The target is immunity protein 21 of a polymorphic toxin system from Actinomycetes.

Target sequence: MNSSPWITSLGGPLILIPESACEHWIGAPRDWPEDEGDYGRACAVDGFIGLIDVGPARALVLGDDPAPTTFHPERNLLIRAIAIEADTDLDALLDRVLPTIDWDEQLTWDIPGPIMLFDSVYSYTQVIEEGEERVRIELAAGHHTVQAGYIQIPDEAWLILVQFTGPEPA

Starting minibinder: GVTNEEIEEALEKIRENPEKYNPHQLRFLINTLEVLRFMNSSGPEFEFYESYEKYFERILEILK

This is the structural model for those sequences.
């Protein structure tokens, strides 16, 4: 499978912020303060996905579980592995489940350019200067449909999938 | 590893006084325990199990 490195969190949500707006993201200075600052805003998202304002842009919060996440660029798909069997052929699994998945959540996201995926607890300065895990995702600029759904397969996998579709024609 | 008995004891402790925890804590507590239950009920080895063991240690601190 040709995907990005897996990104983990310290227990809070992962976030995708347009690179052009990342300098506005301050994260949280204290462990586990849900009600403070930028991190508190991310923690307040009550679903698989949600948008919050970050400077001149909006960021996508991957709410719910603190699941390891990877980006599959050929599918424009985030794969969030709540649980996955160690030797799973992920591309084969995706081919089986994607055609019939029920998408539980959907939104439209105006993406101005490349986006950065990292743990919302960190400031962007910490991510860059202290070498925290991150992935840079290239999607064409414009209005994307973002859908999230989950798949639970006994003895094999429990995934949340986030599908990007678009951009919409101008 | 985290046993099913430990998971169920943690869940019961949360149910005894759920108002003690804010909404984000509750999501973290419940979701992590449900993942551990899912992993324990299955036969195969799962990726990232060690991450959830570390989360369980943090759960025990929160439940104190």

All structures and binding outcomes here come from prediction rather than measurement.

Q: What happens with P44K, in the binder's loop between helices 2 and 3?

A: The mutant ranks far higher and becomes the baseline. Like proline, lysine lies against the target's E85 and D155, but it adds a salt bridge to the first and a hydrogen bond to the second's backbone. Either its charge or a less constrained loop could be responsible.

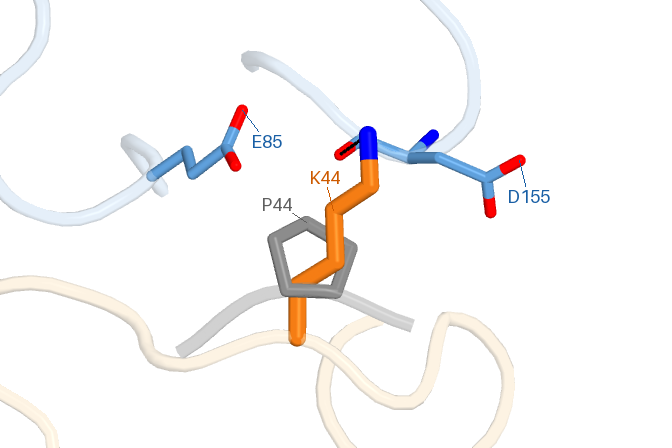
P44K beside target E85 and D155, with the old side chain gray, the new one orange and target residues blue. Dashes in these pictures mark polar contacts in a single prediction; the text counts only contacts that most of the models share.

Q: How does F46I, in the same loop, fare?

A: It ranks far lower, so F46 stays. The phenyl ring covers the target's A83, I84 and E85. The mutant cannot be placed reliably, so a poorer fit for the branched isoleucine is only an inference.

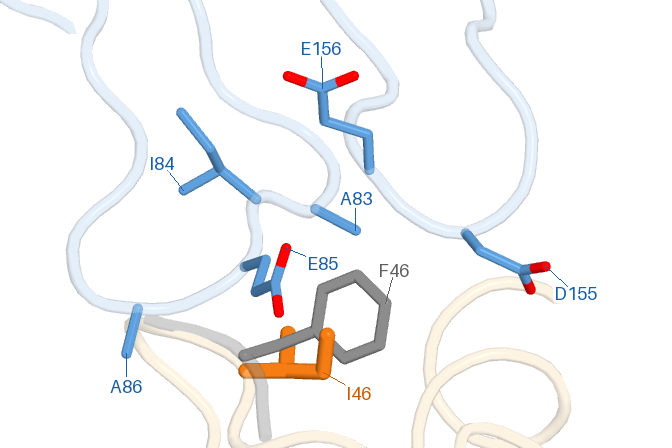
F46I near target A83, I84 and E85.

Q: What does V35A do in helix 2?

A: It is predicted to be beneficial and joins K44 in the baseline. Valine rests against the target's I82 and W158, which alanine only grazes. New contacts appear elsewhere, including binder E34 with target W158 and binder F46 with target D155, suggesting that a smaller residue lets the binder settle closer.

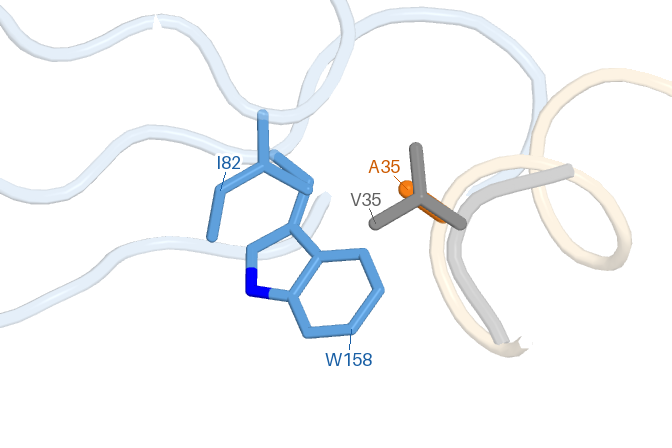
V35A with target I82 and W158.

Q: What about F38I in helix 2 together with F48I in the loop?

A: The predicted loss is large. In the baseline, F38 lies among target residues including A83, Q152 and W158, while F48 meets the target's W6, P68, A81 and I84. Isoleucine may cover these surfaces poorly, but the mutant's placement is uncertain and neither change is isolated.

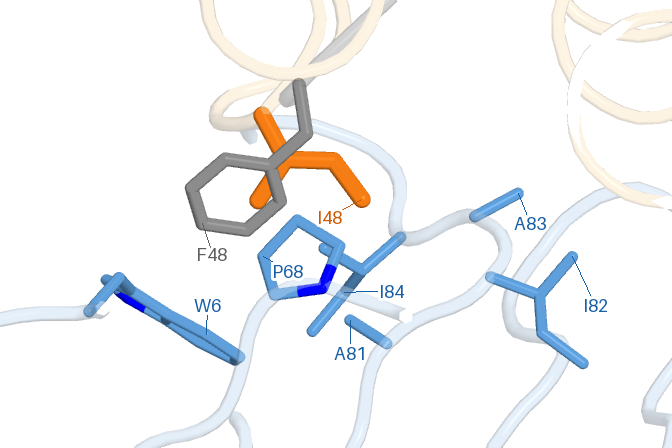
F48I among target W6, P68, A81 and I84.

Q: How do H24S in helix 2 and Y55T in helix 3 compare with the baseline?

A: Together they rank worse. Serine keeps histidine's contact with target C43, whereas threonine gives up tyrosine's contact with target P66 and its hydrogen bond to the S9 backbone. That points toward position 55 without proving it responsible.

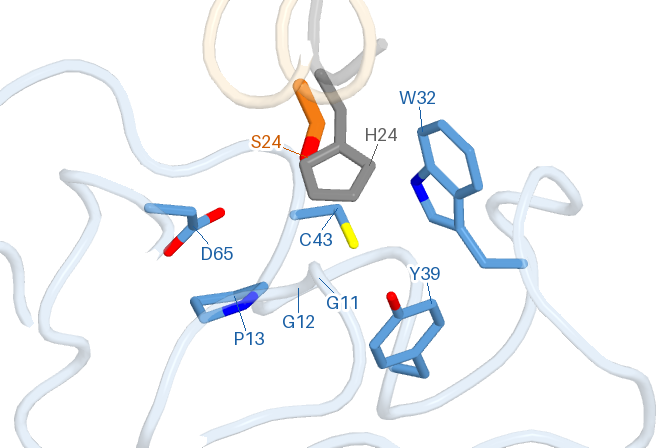
H24S with target C43 and nearby residues.

Q: What is the effect of the loop change E45P?

A: It is predicted to be neutral and is not kept. Both residues make a backbone hydrogen bond with target A86, which may matter more than the side chain. Proline's added contact with that alanine brings no clear advantage.

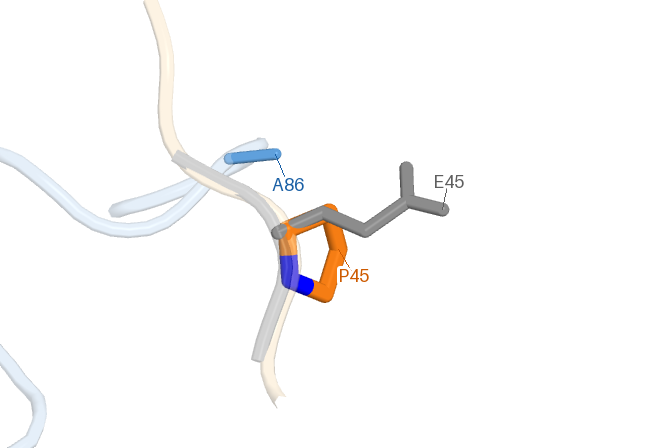
E45P beside target A86.

Q: And E47A, further along the loop?

A: The ranking hardly moves, and E47 stays. Alanine loses packing against the target's I84 and A86 but preserves the backbone hydrogen bond with I84. Removing a negative charge near target D87 may offset the lost contact.

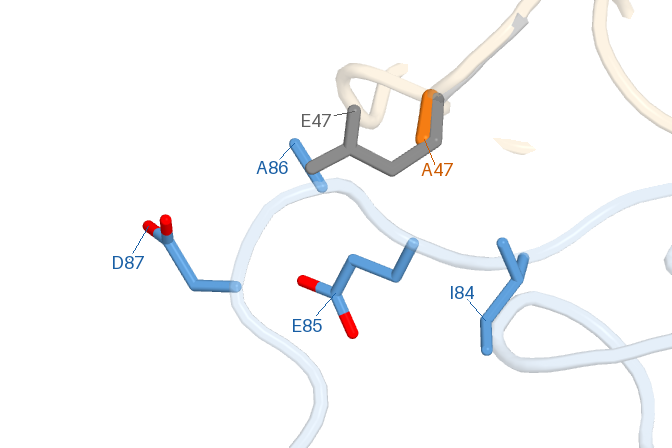
E47A near target I84, A86 and D87.

Q: What follows from pairing F46N in the loop with R58W in helix 3?

A: This mutant ranks far worse. Asparagine trades the ring's broad packing for hydrogen bonds to the backbone of target I84 and E85. Tryptophan still touches target L10 but lacks arginine's hydrogen bond there. Given F46I, the missing phenyl ring is the likelier cause.

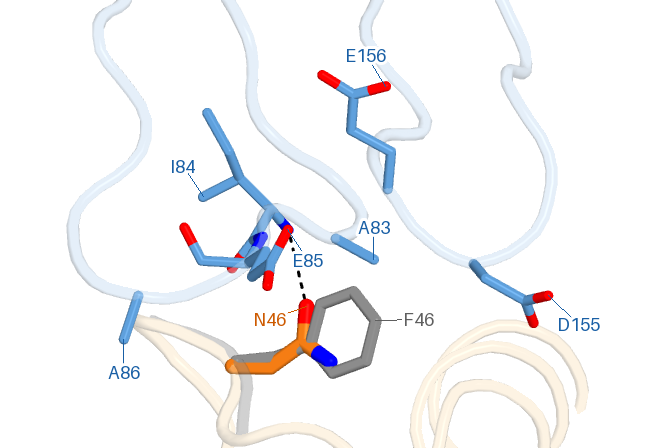
F46N near target A83, I84, E85 and D155.

Q: Back in helix 2, how does A35T rank?

A: Far lower, so alanine stays. Threonine presses against target I82, which alanine only brushes, while binder N31 loses its hydrogen bond to target D64 and both loop phenylalanines lose some contact. With valine also ranking below alanine, the site seems to have little room for a branched side chain. Burying a hydroxyl may add to the cost.

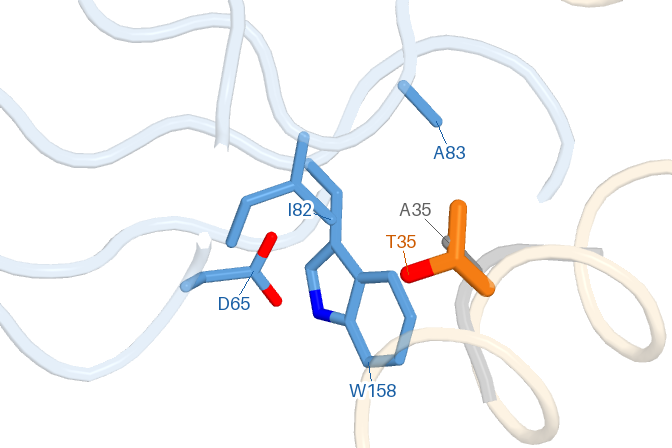
A35T with target D65, I82, A83 and W158.

Q: What do M39I in helix 2 and K44H in the loop do together?

A: They rank level with the baseline, which stands. Isoleucine takes over methionine's contact with target A83. Histidine replaces the salt bridge to target E85 with a hydrogen bond and also bonds to the D155 backbone, suggesting that a full positive charge is unnecessary.

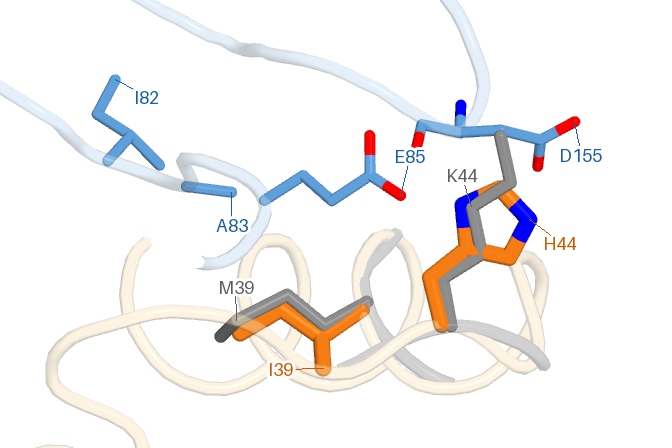
K44H and M39I with target A83, E85 and D155.

Q: How does the binder respond to F28K in helix 2 plus E47W in the loop?

A: With a predicted loss. Lysine forms a salt bridge with the target's E34 but drops the ring's contact with target P66. Tryptophan reaches target W6, while binder K44 loses its salt bridge and binder F48 parts from target I84. Either change could be responsible.

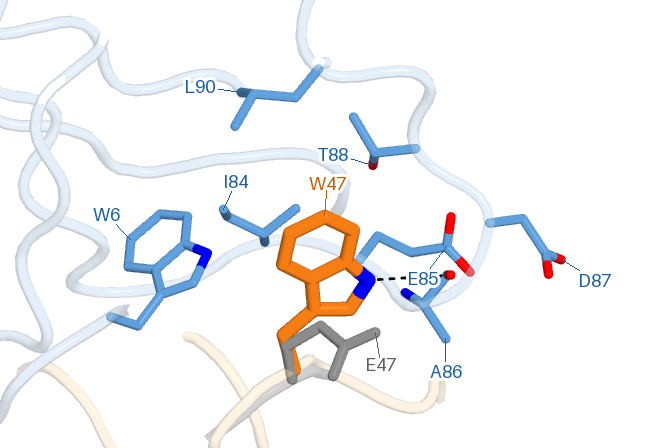
E47W near target W6, I84 and A86.

Q: What if F28R is combined with Y55V?

A: The pair ranks lower. Arginine lies against the target's G12, P13 and C43, and valine touches target G11. Neither retains the aromatic residues' contact with target P66, and the hydrogen bond to target S9 goes too. Uncovering that proline may be costly, though the two effects cannot be separated.

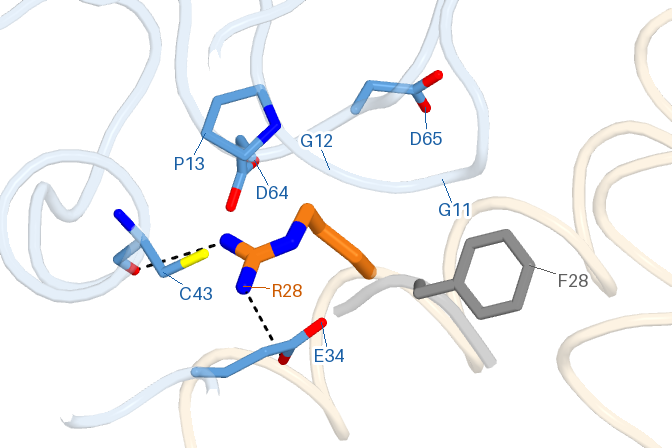
F28R near target G12, P13 and C43.

Q: Where does R58V, in helix 3, rank?

A: About even with the baseline, which keeps R58. Arginine touches target L10 and hydrogen-bonds to its backbone, whereas valine makes no consistent contact. Those interactions appear to contribute little.

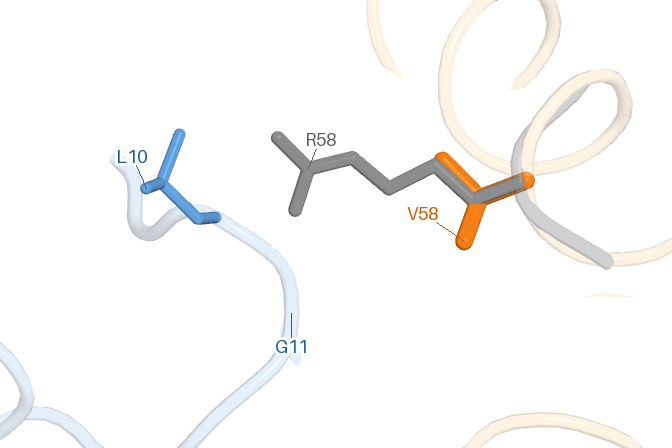
R58V beside target L10 and G11.

Q: What comes of E34Y in the binder's helix 2 with E47D in its loop?

A: The combination is predicted to be neutral and is not carried forward. Tyrosine leans on target W158 as glutamate does. The shorter aspartate loses touch with target A86 but holds the backbone hydrogen bond with I84, again suggesting that the main chain does the work here.

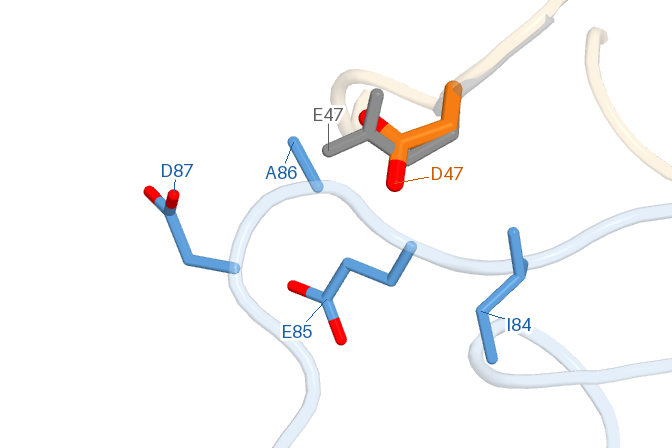
E47D near target I84, A86 and D87.

Q: How does F28V fare alone?

A: It is predicted to be deleterious. Phenylalanine spans the target's G11 and P66, while valine only skims target G11 and D64. This single change supports a need for the ring's reach, consistent with the lower-ranked mutants carrying lysine or arginine here.

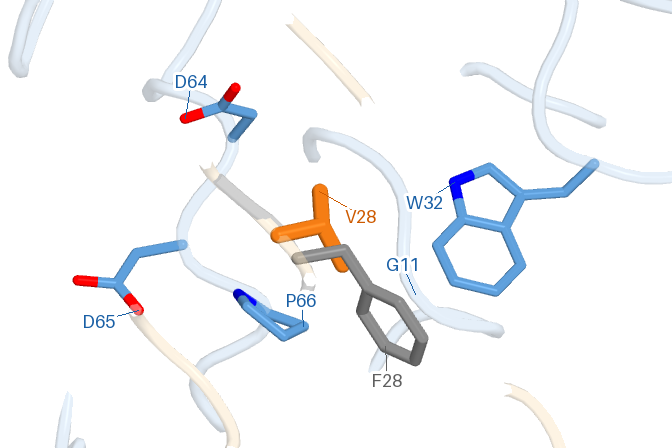
F28V with target G11, D64 and P66.

Q: What happens with S51L and Y55R, both in helix 3?

A: They give a predicted gain and enter the baseline. Where serine scarcely reaches target T8, leucine lies against both T8 and P68. Arginine loses tyrosine's hydrogen bond to target S9 but keeps the P66 contact, touches L10 and forms a salt bridge with D65. Binder Y52 also switches its hydrogen bond from the target's I82 backbone to D65. Added nonpolar contact and charge pairing may both help, but neither change is tested alone.

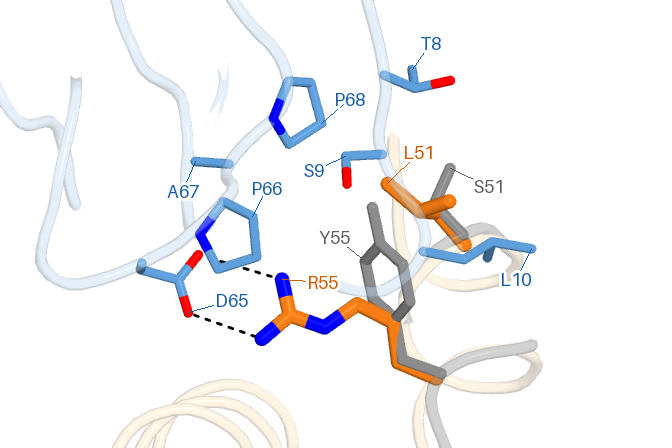
Y55R and S51L with target T8, L10, D65, P66 and P68.

Q: On this baseline, what does K44A do?

A: It ranks about the same, and K44 stays. Alanine still touches target E85 but loses the salt bridge and the D155 contact, while binder S42 gains a hydrogen bond to target D155. Since alanine and histidine are both tolerated, the large predicted gain from P44K may owe more to removing proline than to adding charge.

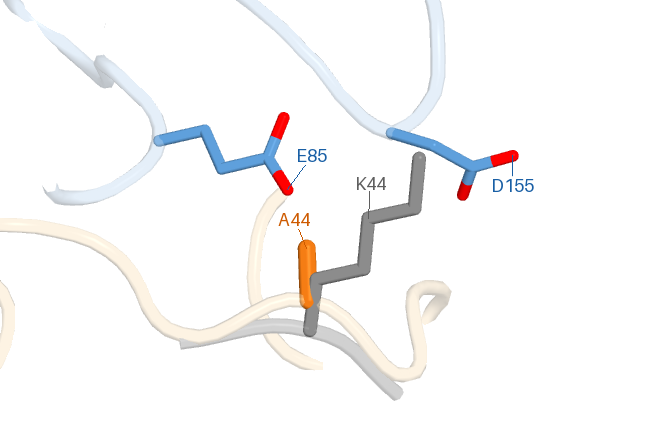
K44A beside target E85 and D155.

The best design carries P44K, V35A, S51L and Y55R. It ranks far higher than the start, and its interface is predicted with confidence.

Final sequence: GVTNEEIEEALEKIRENPEKYNPHQLRFLINTLEALRFMNSSGKEFEFYELYEKRFERILEILK

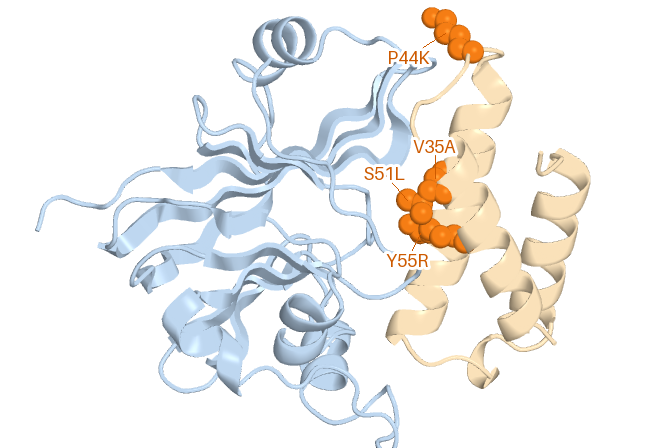
The final complex, with the target pale blue, the binder pale orange and side chains that differ from the start as orange spheres.

Against this target, the predictions favor phenylalanine at binder position 46, over the target's A83 to E85, and at 28, against target G11 and P66. They also favor keeping binder F38 near target W158 and binder F48 near target W6, although these are only tested together. Binder position 35 does best as a small alanine. In helix 3, the favored pair is a nonpolar leucine at 51 and a long, positive arginine at 55 that reaches target D65.

Binder positions 45 and 47 pair with the target through their backbones and accept some variety in side chain, and 39, 44 and 58 also allow alternatives. The predictions argue against proline at 44, valine or threonine at 35, and exchanging the interface phenylalanines for smaller or polar residues. Short side chains at 55 also look unfavorable, though that evidence comes only from paired changes.